Fitting an antibody to a SpoVT-AbrB domain protein

The surface this antibody covered was a patch of strands and loops, where an exposed isoleucine and tryptophan lay among polar and charged side chains. It belonged to a SpoVT-AbrB domain-containing protein from Caldibacillus thermoamylovorans.

Target sequence: MQLLNKWIKENVEVSLNKNNSIILPKWIRMKNDIIPGQEVIVSTHSGEIYIKRKLNESLENQMIISSRGSLWIPVEIRNRVKVESGTSFEVYTNDKKELKLVPVIKNIEKINN

Starting antibody Fv: VH: QVQLQQSGADLVRPGASVKLSCTASGFTATLYLLHWVKQRPEQGLEWIGRIVAQSGDTKYAPKFQDKATLTADTSSNTAYLQLSSLTSEDTAVYYCGRGVSFSSWGQGTTLTVSS VL: DIVMTQSQKLMSTSVGDRVSITCKASQIVDEQLAWYQQKPGQSPKPLIYLALDRHTGVPDRFTGSGSGTDFTLTINNVQSDDLADYFCLQFSSKLRTFGAGTKLELK

The predicted pose of the binder on its target:
Amino acid sequence: MQLLNKWIKENVEVSLNKNNSIILPKWIRMKNDIIPGQEVIVSTHSGEIYIKRKLNESLENQMIISSRGSLWIPVEIRNRVKVESGTSFEVYTNDKKELKLVPVIKNIEKINN
Amino acid sequence: QVQLQQSGADLVRPGASVKLSCTASGFTATLYLLHWVKQRPEQGLEWIGRIVAQSGDTKYAPKFQDKATLTADTSSNTAYLQLSSLTSEDTAVYYCGRGVSFSSWGQGTTLTVSS
Amino acid sequence: DIVMTQSQKLMSTSVGDRVSITCKASQIVDEQLAWYQQKPGQSPKPLIYLALDRHTGVPDRFTGSGSGTDFTLTINNVQSDDLADYFCLQFSSKLRTFGAGTKLELK
């Protein structure tokens, strides 16, 4: 195995709800040591959304995870990824207990491109 | 445990400047959002601005952009609010707050601007 | 700026009652709203974050509800110790704004 961060796809999809939040299932939160009220860093790269624990990182786009596992996706991130309420995401995790959300486009005419 | 200790009450004359302080313990203030808030008895709470202590990045409410200057000293875990060209309208209690949703508040500093 | 409106400035109640304090945002803030209690001569104390979640140590009789633009802080079984001002805060914008406050007094 390489030293690179290996992403593992979890068997779950989450959707951006009408409050522009996704809800992480409890088992995902437990697996990744995410607790209620925890501040996390939300960022984007290449159309994907990254969620990292607030350690010694930048404090931009700090968000709070609710007791229900809800995480708000800031308007800046939604605009850059070009997602809106109702968008589904595949969830990926890694051995650093970071999360990645990958948009799922479900359209009968065209998927991707 | 998070504690924010603010500097003591101050009495200043109009036209002067003042520098209020907020010292954090129990967490690394230089790595968090630190906010400042003004409270006058009949005006409620007004957000002045915030500083990202680690980077020194600041954001101000438009009303305070020419009145307030936020700084931080990472070596002392202390954030500062400087108020310039003081008038009687600056008489208030000033609070510091920590985090995205103000999870901790300082005890407040009373500033009185009087001739 | 997002204007946060608390339409009632003063509410009178009795011990044991249920009180609902409202807060309305001028634009959608989703769930990025918090509630604070401030007693005379003291700094604000956090009650609720993310519209619904109680801070550690806050009694169960305090509950938050709502999302989007309309939010409510409900105090069940009001106690004499609940005499205070109550403020909402939106943090969906980097430019934070507070409601003007609702003073709760006991008869």

All structures and effects on binding described here were computed, and none was measured in an experiment. Antibody residues are labelled heavy or light and numbered sequentially along each chain, while residues with neither label belong to the target. Each mutant was built from and compared with the current lead, initially the starting design.

1. The first mutant combined heavy S101K with light E31K and S92Y. Heavy Ser101 had grazed the target's Ile64, light Glu31 had touched Asn19 and formed a salt bridge with Arg68, and light Ser92 had rested against Trp72. Predicted binding was reduced. Although the new side chains met Ile64 and Trp72, the salt bridge vanished, as did light Asp30's hydrogen bond to Asn20. Placing lysine near the positive Arg68 may have contributed.

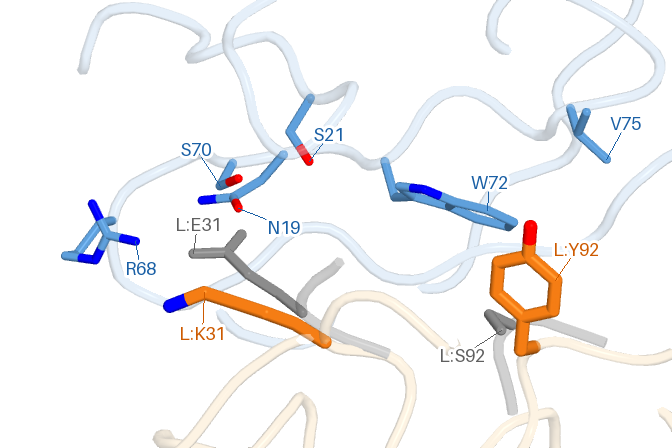
Light E31K and S92Y, with old side chains in gray, new ones in orange, and target residues including Asn19, Arg68 and Trp72 in blue. Dashes in these pictures mark polar contacts in a single prediction; the text follows the consensus of the predictions, so the two can differ.

2. Heavy V52L and light Q32E changed residues that had leaned on Leu59 and Trp72, respectively. This mutant ranked far lower. It could not be placed reliably on the target, so crowding by leucine and an unpaired charge beside tryptophan remained only possible explanations.

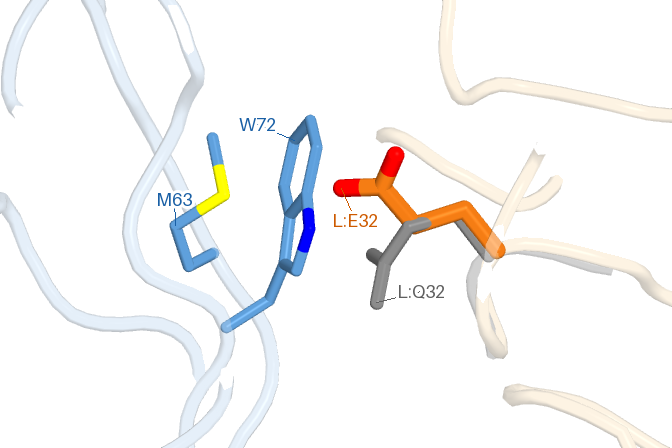
Light Q32E near target Met63 and Trp72, overlaid on the earlier design's pose.

3. Light D30F, Y49R and L50Y came together. Light Asp30, in CDR-L1, had touched Asn19 and hydrogen-bonded to Asn20 and Trp72. Light Tyr49, a framework residue, had bonded to the Gly37 backbone and covered Ile64, while light Leu50 lay against Ile64 and Ser66. The mutant came out far behind in the prediction. No dependable binding mode emerged, perhaps because polar and hydrophobic contacts were disturbed at once.

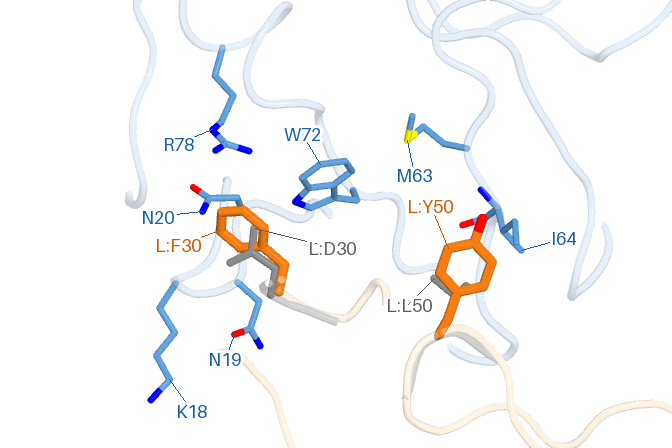
Light D30F and L50Y near target Asn20, Ile64 and Trp72, overlaid on the earlier pose.

4. Heavy L34M and F102L altered CDR-H1 and CDR-H3 residues that had no consistent contact with the target. The pair was computed to be favorable, and the mutant became the current lead. Neither new residue engaged the target steadily, but light Phe91 now met Ile64. An indirect adjustment of the loops was plausible, though the contacts did not establish it.

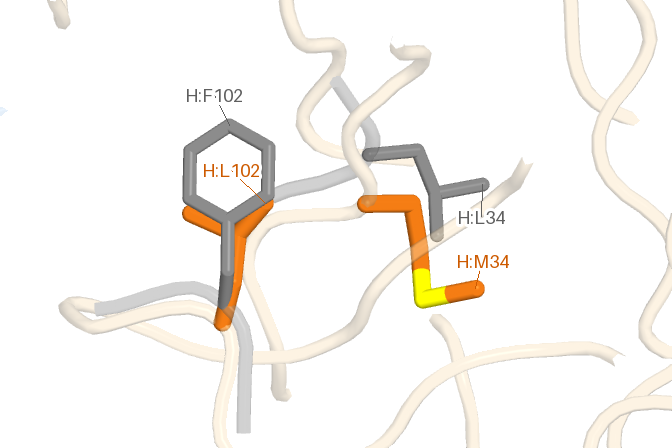
Heavy L34M and F102L, with no target residue close enough to draw.

5. Heavy V100T accompanied light Y49H and L52I. Heavy Val100, in CDR-H3, had nestled against Glu39, Gln62, Met63 and Ile64, with a backbone hydrogen bond to Glu39. Light Tyr49 had contacted Gly37 and Ile64, and light Leu52 had brushed Arg68. The mutant scored far below the current lead. Its placement was uncertain, but making two of Ile64's partners more polar could have weakened the hydrophobic packing.

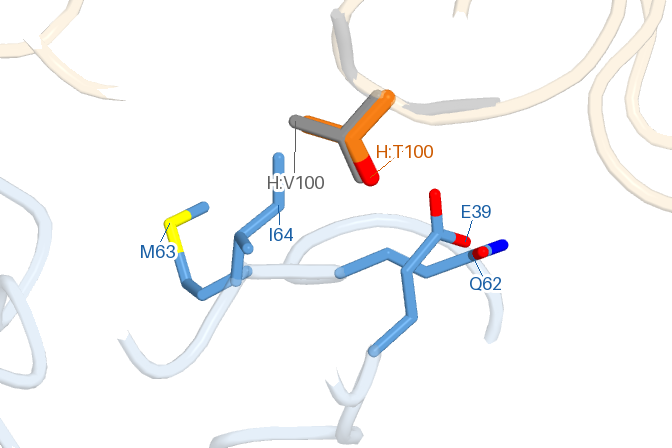
Heavy V100T near target Glu39, Gln62, Met63 and Ile64, overlaid on the earlier pose.

6. Heavy V100L and S101F, with light L52K, changed that same valine, the serine skimming Ile64 and the leucine at the edge of Arg68. Predicted binding was greatly reduced, and the model settled on no trustworthy arrangement. The larger CDR-H3 side chains may not have fitted, and the lysine may have repelled Arg68.

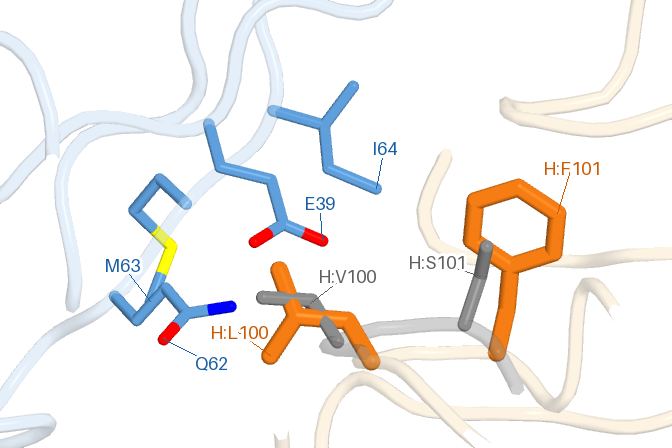
Heavy V100L and S101F beside target Glu39, Gln62, Met63 and Ile64.

7. Light Q32F and S92Y put aromatic rings at two positions that had touched Trp72. The combination was computed to be strongly unfavorable and gave no reliable complex. Aromatic rings often pair well with tryptophan, but there was possibly too little room for them here.

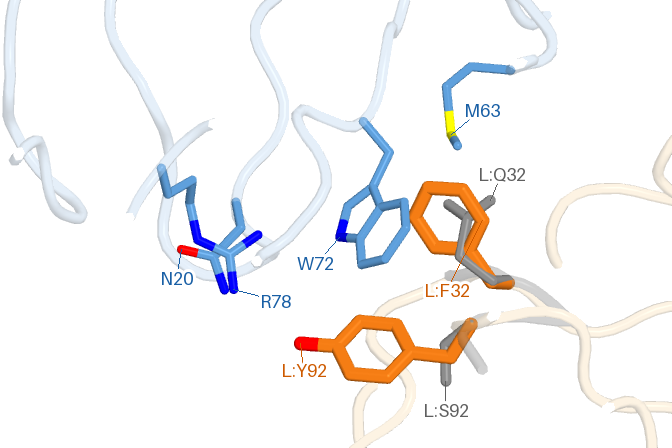
Light Q32F and S92Y near target Asn20, Met63, Trp72 and Arg78, overlaid on the earlier pose.

8. Light E31M and S92A replaced a serine against Trp72 and a glutamate that, in the current lead, touched Asn19 without bridging to Arg68. The mutant came out ahead in the prediction, and both mutations were kept. Methionine and alanine preserved those contacts, while a close approach between the negatively charged heavy Asp57 and target Glu60 disappeared. Nonpolar side chains may have been easier to bury here, although neither mutation was tested alone.

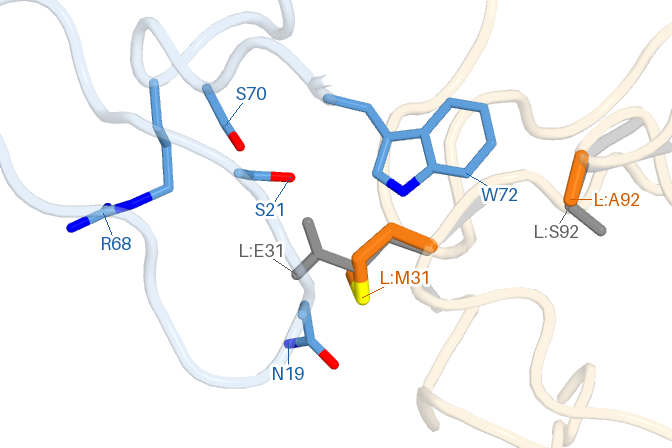
Light E31M and S92A beside target Asn19, Arg68 and Trp72.

9. Heavy Q54H and light L50T changed a glutamine lying against Asn56 and the CDR-L2 leucine covering Ile64 and Ser66. The result ranked much lower than the current lead. With its position unresolved, contacts could not explain why, though the shorter, more polar threonine might have covered Ile64 poorly.

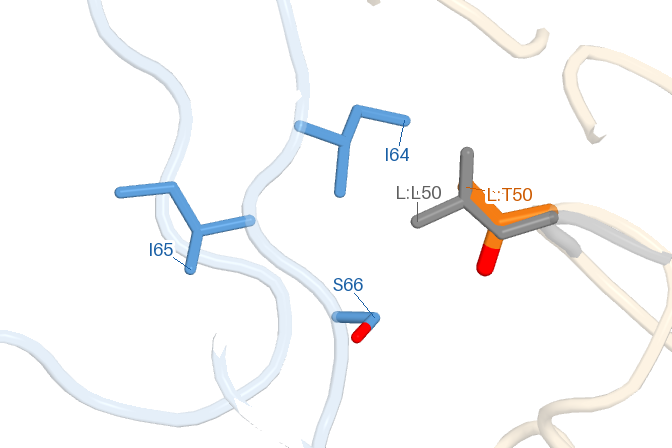
Light L50T near target Ile64, Ile65 and Ser66, overlaid on the earlier pose.

10. Heavy A29I and D57N joined light L52E, all at positions without a persistent target contact in the current lead. Predicted binding was improved, and all three were carried forward. Light Glu52 formed a salt bridge with Arg68, heavy Asn57 hydrogen-bonded to Glu60, and heavy Arg50 gained a salt bridge to Glu60. Heavy Ile29 found no steady partner. Better charge matching at the two target loop residues was the likely reason.

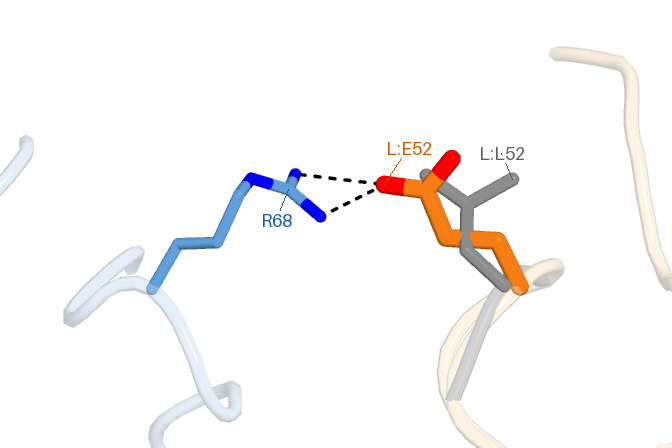
Light L52E beside target Arg68.

11. Light D30E and A92L lengthened the aspartate bonded to Asn20 and Trp72 and the alanine resting on Trp72. This mutant scored below the current lead. Both new residues touched Trp72, but the antibody shifted and those hydrogen bonds were lost. Light Met31 left Asn19, light Gln32 left Trp72, and light Lys94 lost its salt bridge to Glu60. The charges were unchanged, so extra bulk probably upset the fit.

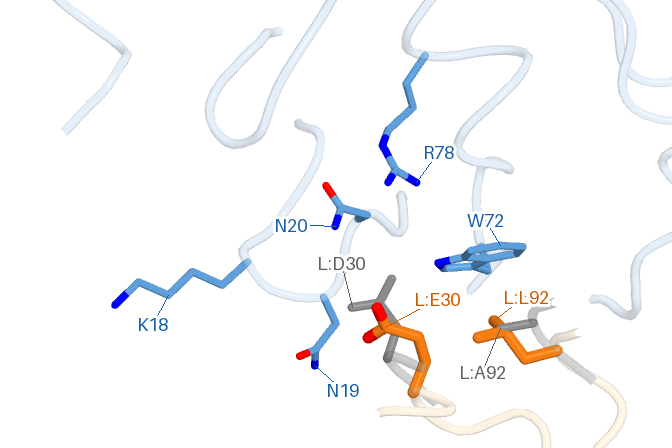
Light D30E and A92L beside target Asn19, Asn20 and Trp72.

12. Heavy L31T was combined with light D30F and Q32M. Heavy Leu31 had contacted Asn56 and Glu57 and bonded through its backbone to Lys54. Both light residues had touched Trp72, the aspartate also bonding to it and Asn20. The set was computed to be unfavorable. In a shifted complex, threonine only grazed Leu55, and heavy Arg50 parted from Glu60. Phenylalanine and methionine still met Trp72, but that packing apparently could not make up for the lost polar bonds.

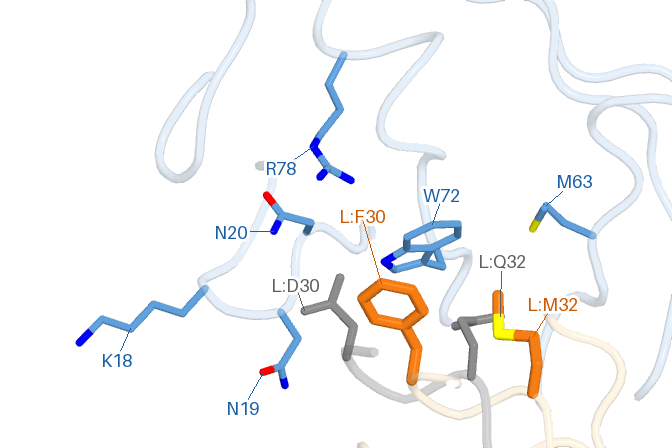
Light D30F and Q32M beside target Asn19, Asn20, Met63 and Trp72.

13. Heavy R50Q and S101G replaced the CDR-H2 arginine paired with Glu60 and the serine lightly touching Ile64. The mutant came out behind in the prediction. Glycine still brushed Ile64, but glutamine made no lasting contact, and light Lys94 also lost its bridge to Glu60. Losing these charge pairs seemed the likeliest cause.

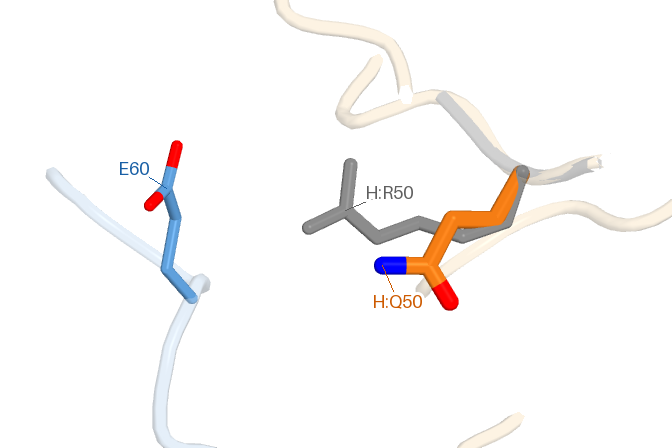
Heavy R50Q beside target Glu60.

14. Heavy Y32L came with light D30Y and D53L. Heavy Tyr32 had lain against Glu39 and Lys54, light Asp30 had bonded to Asn20 and Trp72, and light Asp53 had hydrogen-bonded to the side chain and backbone of Ser67. Predicted binding was sharply reduced, with no convincing placement on the target. Neither aspartate's replacement was likely to reproduce its bonds, though any of the three mutations could have been responsible.

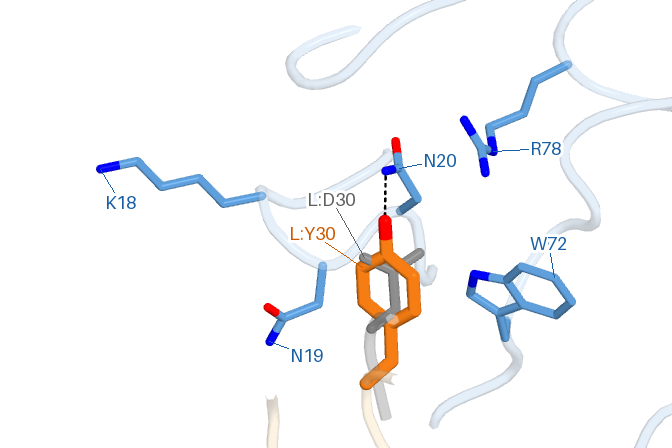
Light D30Y beside target Asn19, Asn20 and Trp72.

15. Light D30Y and K94Q changed the aspartate at Asn20 and Trp72 and a CDR-L3 lysine that had bridged to Glu60 and Glu76. The mutant ranked far lower. Tyrosine touched Trp72 without the hydrogen bonds, and glutamine scarcely reached Glu60. Heavy Arg50 lost Glu60, light Met31 lost Asn19, and light Ala92 lost Trp72. Two polar networks had probably been loosened together.

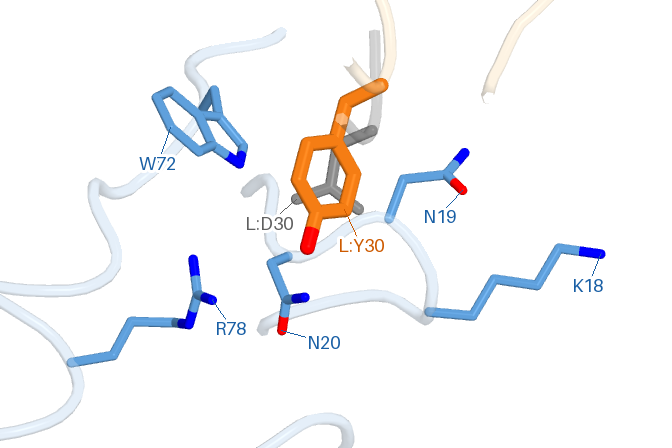
Light D30Y with target Lys18, Asn19, Asn20, Trp72 and Arg78.

The best design overall was mutant 10, which ranked far higher than the start in the prediction. It carried heavy A29I, L34M, D57N and F102L, and light E31M, L52E and S92A.

Final sequence: VH: QVQLQQSGADLVRPGASVKLSCTASGFTITLYLMHWVKQRPEQGLEWIGRIVAQSGNTKYAPKFQDKATLTADTSSNTAYLQLSSLTSEDTAVYYCGRGVSLSSWGQGTTLTVSS VL: DIVMTQSQKLMSTSVGDRVSITCKASQIVDMQLAWYQQKPGQSPKPLIYLAEDRHTGVPDRFTGSGSGTDFTLTINNVQSDDLADYFCLQFASKLRTFGAGTKLELK

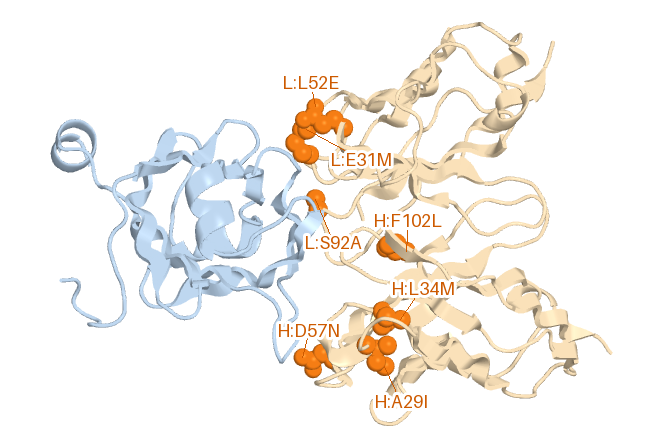
The whole final complex, with the target in pale blue, the antibody in pale orange and side chains that differ from the start as orange spheres.

Because mutations always came in groups, preferences at single positions remained inferences. The predictions favored hydrophobic cover for the target's Ile64, supplied by heavy Val100 and light Tyr49, Leu50 and Phe91. Around Trp72, they favored a short hydrogen-bonding aspartate at light 30, glutamine at light 32 and a small residue at light 92, with light Met31 against nearby Asn19.

Elsewhere they favored matched charges and polar partners: light Glu52 for Arg68, light Asp53 for Ser67, and heavy Arg50, heavy Asn57 and light Lys94 for Glu60, with the lysine also reaching Glu76. Heavy Leu31 and Tyr32 held the area around Lys54. The predictions argued against adding bulk around Trp72 or at heavy 100 and 101, giving Ile64 more polar neighbors, placing positive charge near Arg68, and removing it near Glu60.